Client: What is the target, and where does the binder sit?

Consultant: It is a DUF7574 domain-containing protein from Actinomycetes. The site combines loops rich in aromatic residues with neighbouring strands and helices.

Client: The target sequence is: MRANIYFSPEKSGLSIVGELDFSDGNYCFNYTVVWQNNTTHRLYMADDAGCSCPSPFEDTAIGDLTEITTPQVLITHLNKRFAAASNPSCDLGDIGALIQKARDIGNFTIDRAA

The starting nanobody, numbered sequentially rather than by an antibody scheme, is: EVQLQASGGGFVQPGGSLRLSCAASGYDFSKYIMGWFRQAPGKEREFVSAINKKSGSRTYYADSVKGRFTISRDNSKNTVYLQMNSLRAEDTATYYCAPLPLLGGGQGAGGYDYWGQGTQVTVSS

Predicted complex (target, then binder):
């Protein structure tokens, strides 16, 4: 069985830190999800949206995820998404809580190999 | 405190039916996708089914259970159900419910025991 990183993130070595829905939440979805790699503790995000699609993130591979290299990357992305949404299920409190959790648990250290 | 109490398991012959229930408390049930997972001895936990938040208008199923299992929810009772028909020996497992997505990260991958005790389903002739 192909593992879905949303329903079974652990099979890909990931944990979901949180999600936000920028849709109105009943028929369609419009998610931003933040994952953490269980080994490195680095953070990643991706968006997915659908109205009649079978599964959130069904076609999303680990390589499709965007690394959150600093908290500002996440803040900027979420503010842009919220500003573009017309009737989002999430609110600014939800956004703030996800940002704070990411700051608290994320590994933002810079690799020195290069 | 989030608490999830799955029930309705039992012993059944192949081809039989069972209906599982999962009563939830300690959070705003209607605002979350709810899911069923199962784990057989010696195997990893696997996804079984999920139902969208609020109305539950969208449902999701693992390929192995499509057409045989039906998930539903009753927000007035904070309860999610799994109707299991045409049961097979390979459906034998402990079944668990949880709000989705399974939250983790940090010092303990979420720090909750969302799984509770689960409910045992045994399909055997």
């Amino acid at each position: 069985m192909r593992a879905n990183i949303y329903f079974s993130p652990e099979k890909s070595g990931l944990s979901i830190v949180g999600e936000l829905d920028f849709s109105d939440g009943n028929y369609c979805f419009n998610y931003t999800v933040v994952w953490q790699n269980n080994t490195t503790h680095r953070l990643y995000m991706a968006d997915d949206a659908g109205c009649s699609c079978p599964s959130p993130f069904e076609d999303t591979a680990i390589g499709d995820l965007t690394e959150i290299t600093t908290p500002q990357v996440l803040i900027t992305h979420l503010n842009k998404r919220f500003a573009a949404a017309s009737n989002p299920s999430c609110d600014l409190g939800d956004i703030g809580a996800l940002i704070q959790k990411a700051r608290d648990i994320g590994n933002f250290t810079i690799d020195r190999a290069a | 405190e989030v608490q999830l109490q799955a029930s309705g398991g039992g012993f059944v012959q192949p081809g039989g039916s069972l209906r599982l229930s999962c009563a939830a408390s300690g959070y705003d049930f209607s605002k979350y996708i709810m899911g069923w997972f199962r784990q057989a001895p010696g195997k990893e936990r696997e996804f079984v089914s999920a139902i969208n938040k609020k109305s539950g208008s969208r449902t999701y199923y693992a390929d192995s259970v499509k057409g045989r299992f039906t998930i539903s929810r009753d927000n007035s009772k904070n309860t999610v159900y799994l109707q299991m028909n045409s049961l097979r020996a390979e459906d034998t497992a402990t079944y668990y419910c949880a709000p989705l997505p399974l939250l983790g990260g940090g010092q303990g991958a979420g720090g909750y025991d969302y799984w509770g005790q689960g409910t045992q389903v045994t399909v055997s002739s």

Consultant: Every structure and binding effect here is inferred by computation, not observed.

Client: What would you expect p.Leu102Ala, in CDR3, to do to binding?

Consultant: Probably weaken it greatly. Leu102 only grazes target Phe7 and Ile16, yet with alanine no reliable complex is predicted. Such light contacts do not explain the loss.

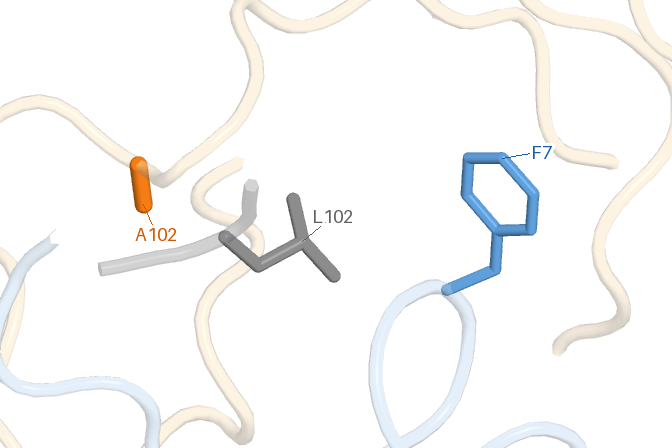
Binder p.Leu102Ala beside target Phe7, with the old side chain gray, the new one orange and target residues blue. These views use one predicted model apiece and draw its polar contacts as dashes; the text follows the consensus of the predictions, so the two can differ.

Client: Is p.Ala50Pro + p.Ser55Asn, in CDR2, favourable or unfavourable?

Consultant: Strongly unfavourable in the prediction. Ala50 rests against target Phe7, while binder Ser55 has no stable contact. The variant cannot be placed reliably. Proline may distort the backbone, but the two effects are not separated.

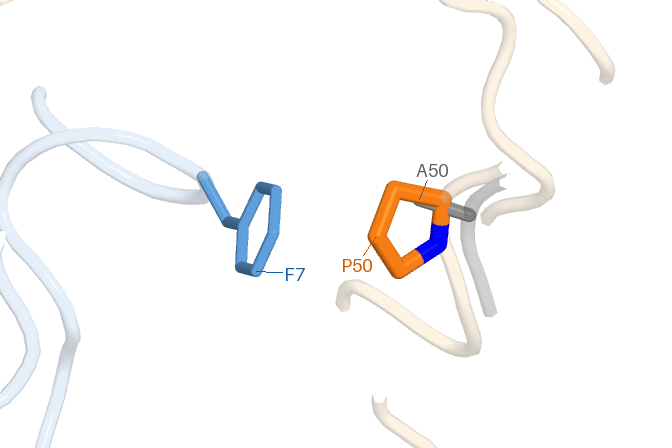
Binder p.Ala50Pro near target Phe7, with the variant laid onto the earlier pose.

Client: True or false: p.Arg58Gly + p.Gly105Gln + p.Gln107Gly would cost some binding.

Consultant: False; predicted binding improves, and this becomes the current lead. In CDR2, Arg58 lies against target Cys53 and hydrogen-bonds to its backbone; Gly58 instead bonds backbone to backbone with target Ser52, perhaps because it can approach more closely. Neither new CDR3 residue holds a contact. The binder shifts, bringing its Lys54 onto target Tyr27 while losing contacts with target Tyr6 and Gln36. No single mutation can take the credit.

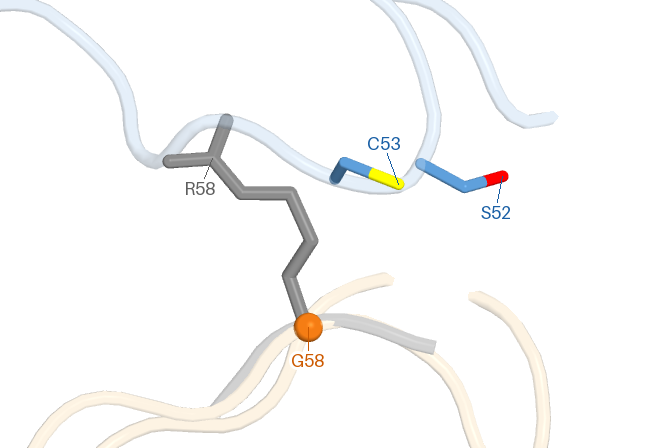
Binder p.Arg58Gly near target Ser52 and Cys53, with the old binder laid onto the new pose.

Client: Does p.Ser57Gly + p.Leu100Phe favour or disfavour binding?

Consultant: It disfavours modelled binding. In CDR3, Leu100 meets target Phe7; phenylalanine reaches Tyr6 too, but binder Gly104 loses its backbone bond to target Ile16. The ring may displace CDR3, although losing Ser57's faint contact with target Ser52 could also matter.

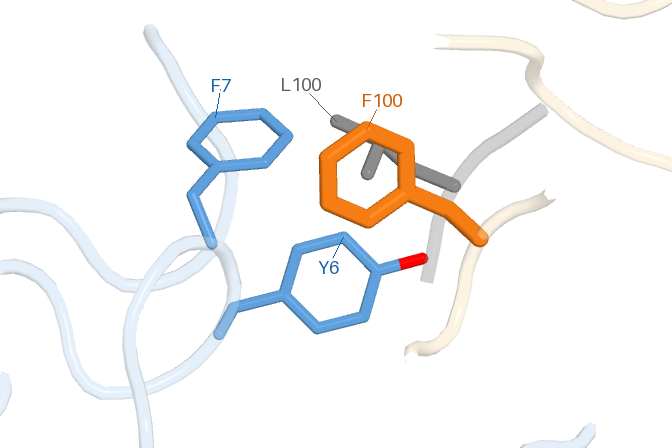
Binder p.Leu100Phe beside target Tyr6 and Phe7.

Client: Would p.Lys53Ala + p.Gln105Arg compromise the binder's hold?

Consultant: Yes, severely, in the prediction, which finds no dependable pose. Lys53 forms a salt bridge with target Asp21, bonds to the backbone of Gly25 and Cys28, and leans on Tyr27. Alanine's methyl cannot replace that. Since binder Gln105 has no lasting contact, the missing lysine is the likelier cause.

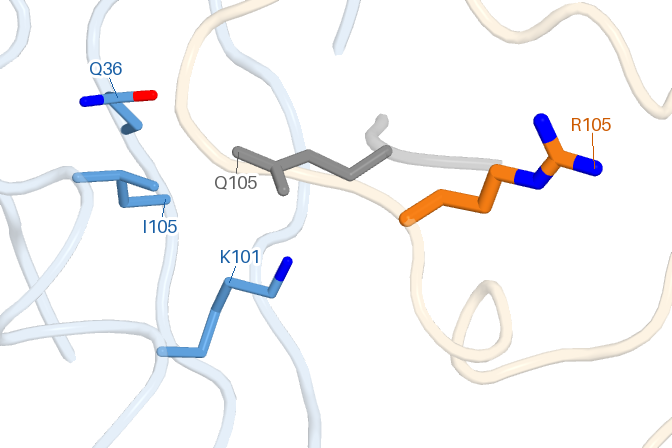
Binder p.Gln105Arg with target Gln36, Lys101 and Ile105.

Client: What happens to affinity with p.Gly58Asn + p.Pro101Gly?

Consultant: Predicted affinity falls. Pro101 in CDR3 nestles against target Tyr6, Ile16 and Glu19, whereas glycine offers only a backbone bond to Glu19. Asn58 bonds to the target backbone at Tyr27 and Ser52, but the binder shifts and its Leu103 and Gly104 release target Ile16. New polar contacts apparently do not compensate.

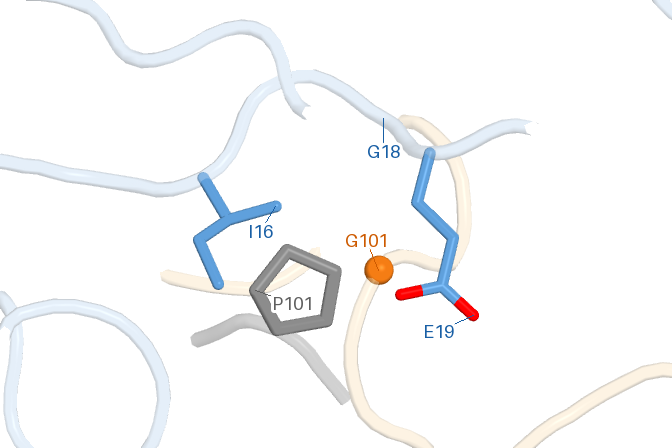
Binder p.Pro101Gly near target Ile16, Gly18 and Glu19, with the old binder laid onto the new pose.

Client: What would you expect from p.Ile33Met + p.Ala109Gly?

Consultant: I would expect stronger binding, making this the current lead. In CDR1, Ile33 sits against target Pro56; flexible methionine lightly brushes Tyr6, Phe7, Tyr31 and Pro56. Binder position 109 has no steady partner either way. The pose shifts, adding a salt bridge from binder Glu44 to target Lys11, a bond from binder Tyr60 to the target Cys51 backbone, and contact between binder Lys54 and target Asn26. That reseating may explain the gain.

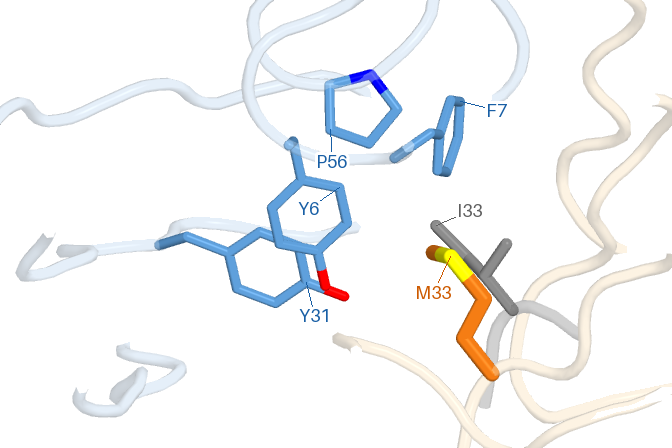
Binder p.Ile33Met among target Tyr6, Phe7, Tyr31 and Pro56.

Client: True or false: p.Leu102Ala would cost the current lead some binding.

Consultant: True, much predicted binding is lost. Leucine's slight contacts with target Phe7 and Ile16 vanish, as do the binder's salt bridge to target Lys11 and CDR2 contacts with target Tyr27. Leu102 may support the binding loop's shape.

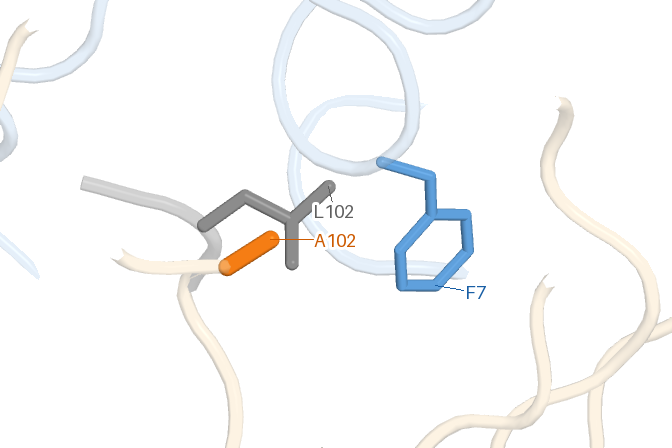
Binder p.Leu102Ala beside target Phe7.

Client: Does p.Lys53His + p.Lys54Leu + p.Pro101His favour binding or disfavour it?

Consultant: It strongly disfavours computed binding. His53, shorter than lysine and mostly uncharged, loses the salt bridge to target Asp21. Leu54 adds target Gly25 to its Asn26 contact, and His101 keeps proline's partners while bonding to the target Tyr6 backbone. However, links to target Lys11, Tyr27 and Cys51 disappear. The lost charge is one plausible cause.

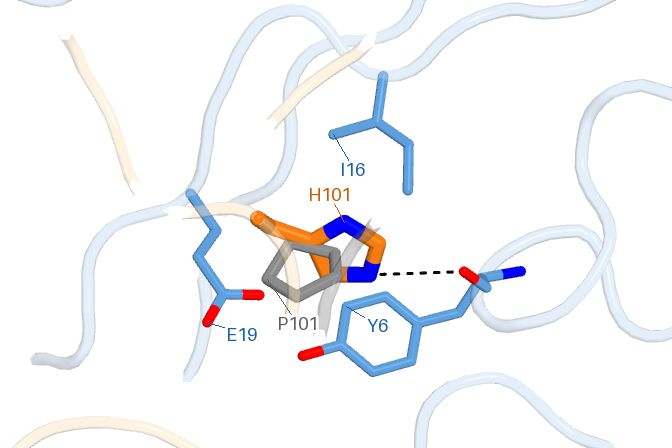
Binder p.Pro101His with target Tyr6, Ile16 and Glu19.

Client: Would p.Lys54Gly + p.Leu100Gly + p.Gln105Gly compromise the hold?

Consultant: Yes, the modelled hold weakens sharply, with no trustworthy placement. This step removes the side chains by which Lys54 meets target Asn26 and Leu100 meets target Phe7. The glycines may also slacken both loops.

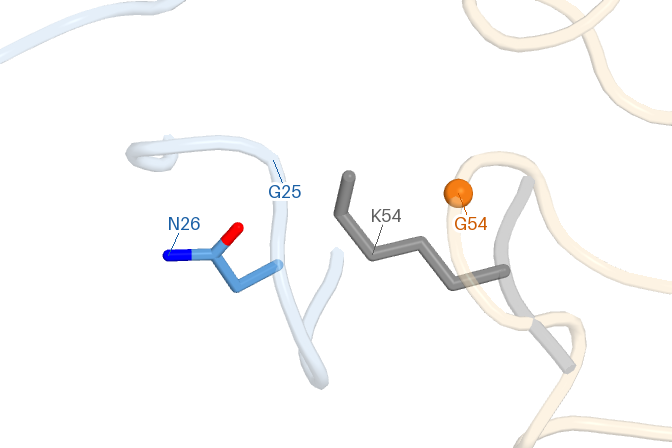
Binder p.Lys54Gly beside target Gly25 and Asn26.

Client: What happens to affinity with p.Leu100Gly alone?

Consultant: Predicted affinity falls steeply, again without a reliable complex. This mutation alone could account for the previous step, and it suggests that hydrophobic cover over target Phe7 matters.

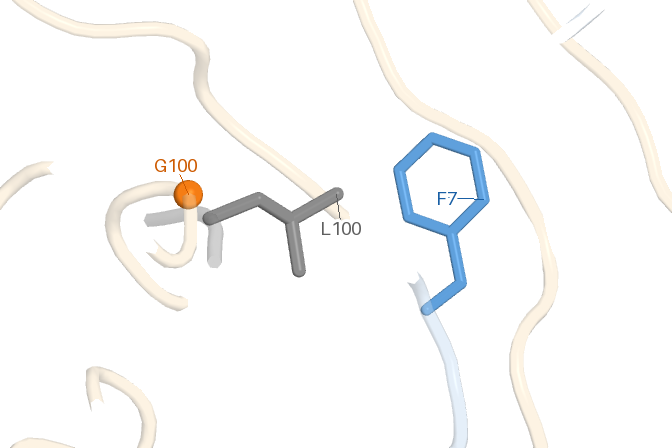
Binder p.Leu100Gly beside target Phe7.

Client: What would you expect p.Pro101Phe to do?

Consultant: Weaken predicted binding considerably. Proline's fit against target Tyr6, Ile16 and Glu19 dwindles to a glancing contact with Ile16. The binder moves, gaining contacts at target Tyr31 but losing its bonds to Lys11, Ile16 and Tyr27. Phenylalanine may be too bulky, and it lacks proline's backbone restraint.

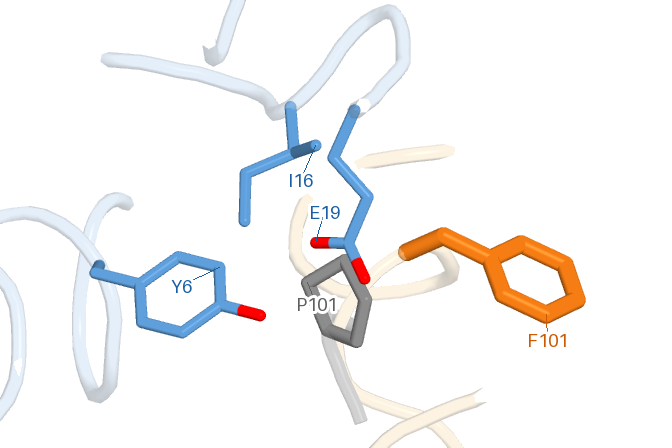
Binder p.Pro101Phe with target Tyr6, Ile16 and Glu19.

Client: Is p.Asn52Leu, in CDR2, favourable or unfavourable?

Consultant: Favourable in the prediction, so it becomes the current lead. Asparagine's hydrogen bond to the target Tyr27 backbone gives way to leucine lying against Cys28 and Phe29, a nonpolar patch that seems to suit it. Binder Met33 also settles onto target Tyr6 and Tyr31, and binder Tyr60 onto target Ser52.

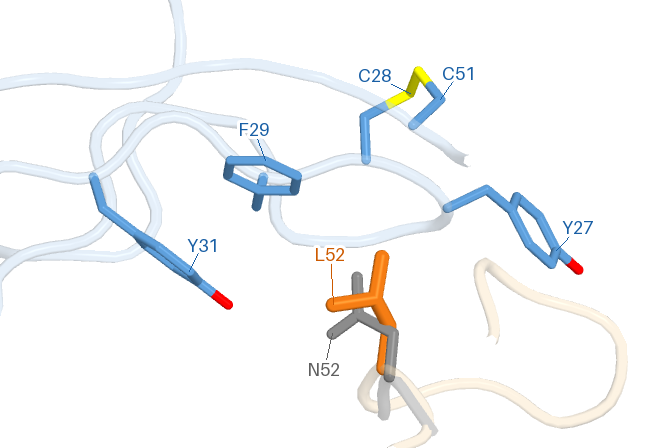
Binder p.Asn52Leu among target Tyr27, Cys28, Phe29, Tyr31 and Cys51.

Client: True or false: p.Pro101Gly alone would cost some binding.

Consultant: True, predicted binding is lost. Glycine again swaps proline's fit against target Tyr6, Ile16 and Glu19 for a backbone bond to Glu19, and binder Leu103 slips from target Ile16 to Ala97. A new salt bridge from binder Lys31 to target Asp94 apparently cannot replace the rigid ring.

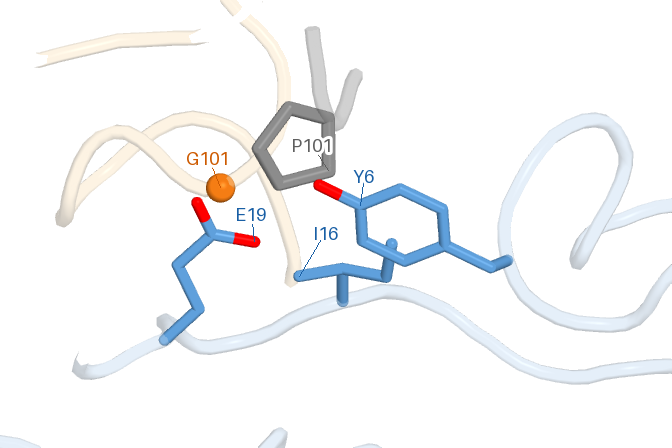
Binder p.Pro101Gly with target Tyr6, Ile16 and Glu19.

Client: Does p.Leu52Trp + p.Gly107Glu + p.Gly109Glu favour or disfavour binding?

Consultant: It disfavours it, and the computed loss is large. Tryptophan keeps leucine's partners and adds target Asn26, Tyr27 and Tyr31, but binder Met33 trades target Tyr6 and Tyr31 for Phe7, and binder Tyr60 loses its bond to target Cys51. Neither glutamate finds a stable partner. Crowding, or charge replacing flexible CDR3 glycines, could be responsible.

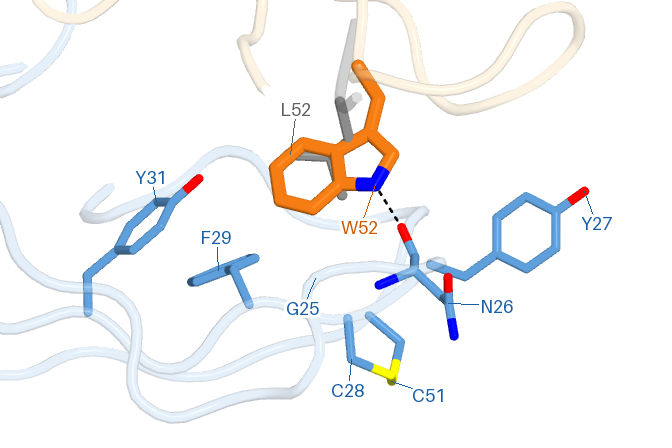
Binder p.Leu52Trp among target Asn26, Tyr27, Cys28, Phe29 and Tyr31.

Client: Would p.Ala50Val + p.Gly58Met + p.Gly106Asp compromise the hold?

Consultant: Yes, badly; no convincing complex is predicted. Ala50 abuts target Phe7, Gly58 skims target Tyr27, Cys51 and Ser52, and Gly106 skims target Gln36, Lys101 and Ile105. Any of the larger replacements might lack room.

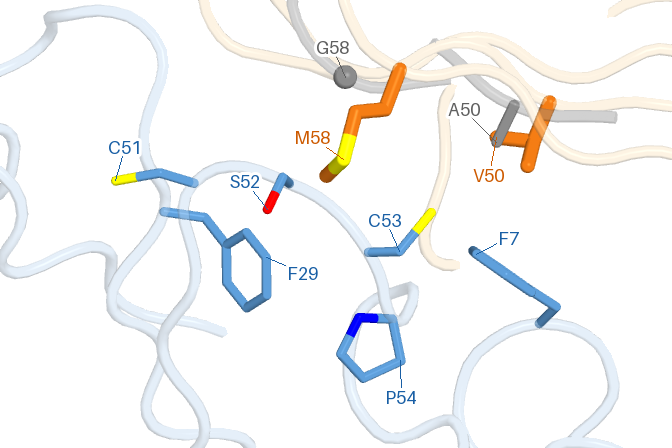
Binder p.Gly58Met + p.Ala50Val near target Phe7, Phe29, Cys51 and Ser52.

Client: What happens to affinity with p.Gly58Leu + p.Leu102Arg?

Consultant: Modelled affinity drops sharply. Leu58 presses against target Cys51 and Ser52, but binder Tyr60 loses its contacts there, and binder Leu52 leaves target Cys28. Arg102 only brushes target Ile16, no longer Phe7. Displaced neighbours, or a charge in nonpolar surroundings, could explain it.

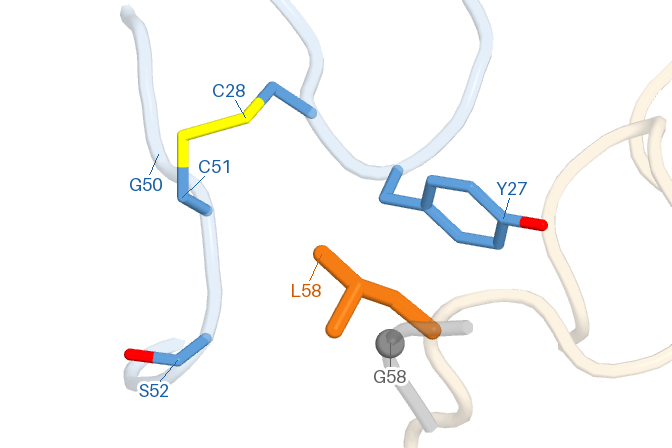
Binder p.Gly58Leu near target Tyr27, Cys28, Cys51 and Ser52.

Client: Which design is best overall?

Consultant: The one carrying p.Ile33Met + p.Asn52Leu + p.Arg58Gly + p.Gly105Gln + p.Gln107Gly + p.Ala109Gly, predicted to bind far better than the start, with a confidently modelled interface.

Its sequence is: EVQLQASGGGFVQPGGSLRLSCAASGYDFSKYMMGWFRQAPGKEREFVSAILKKSGSGTYYADSVKGRFTISRDNSKNTVYLQMNSLRAEDTATYYCAPLPLLGQGGGGGGYDYWGQGTQVTVSS

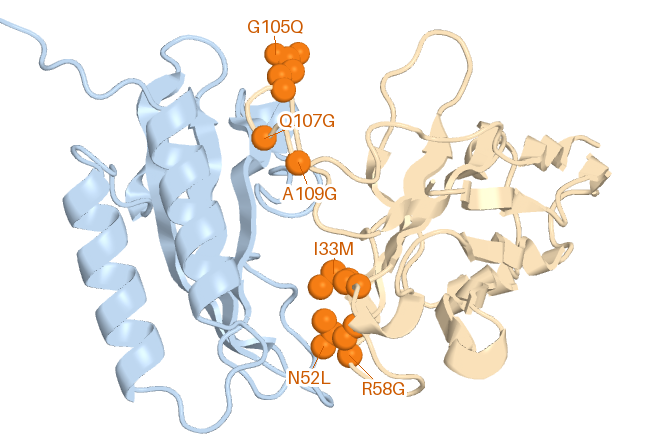
The whole final complex, target pale blue and binder pale orange, with side chains that differ from the start as orange spheres.

Client: What does this target want from a binder?

Consultant: The predictions favour hydrophobic cover for target Phe7, supplied by binder Phe47, Ala50, Tyr60 and Leu100. In CDR3, they favour compact, rigid Pro101 against target Tyr6, Ile16 and Glu19, leucine at 102, and Leu103 and the Gly104 backbone holding target Ile16. In CDR2, they favour medium-sized, nonpolar Leu52 on target Cys28 and Phe29, and probably a positive charge at 53 for target Asp21 and glycine at 58. Binder Met33 covers target Tyr6 and Tyr31.

They argue against shrinking binder Leu100 or Leu102 and against replacing Pro101. Less certainly, since these mutations come in combinations, they discourage extra bulk at binder positions 50, 52, 58 and 100, and acidic residues in place of the CDR3 glycines.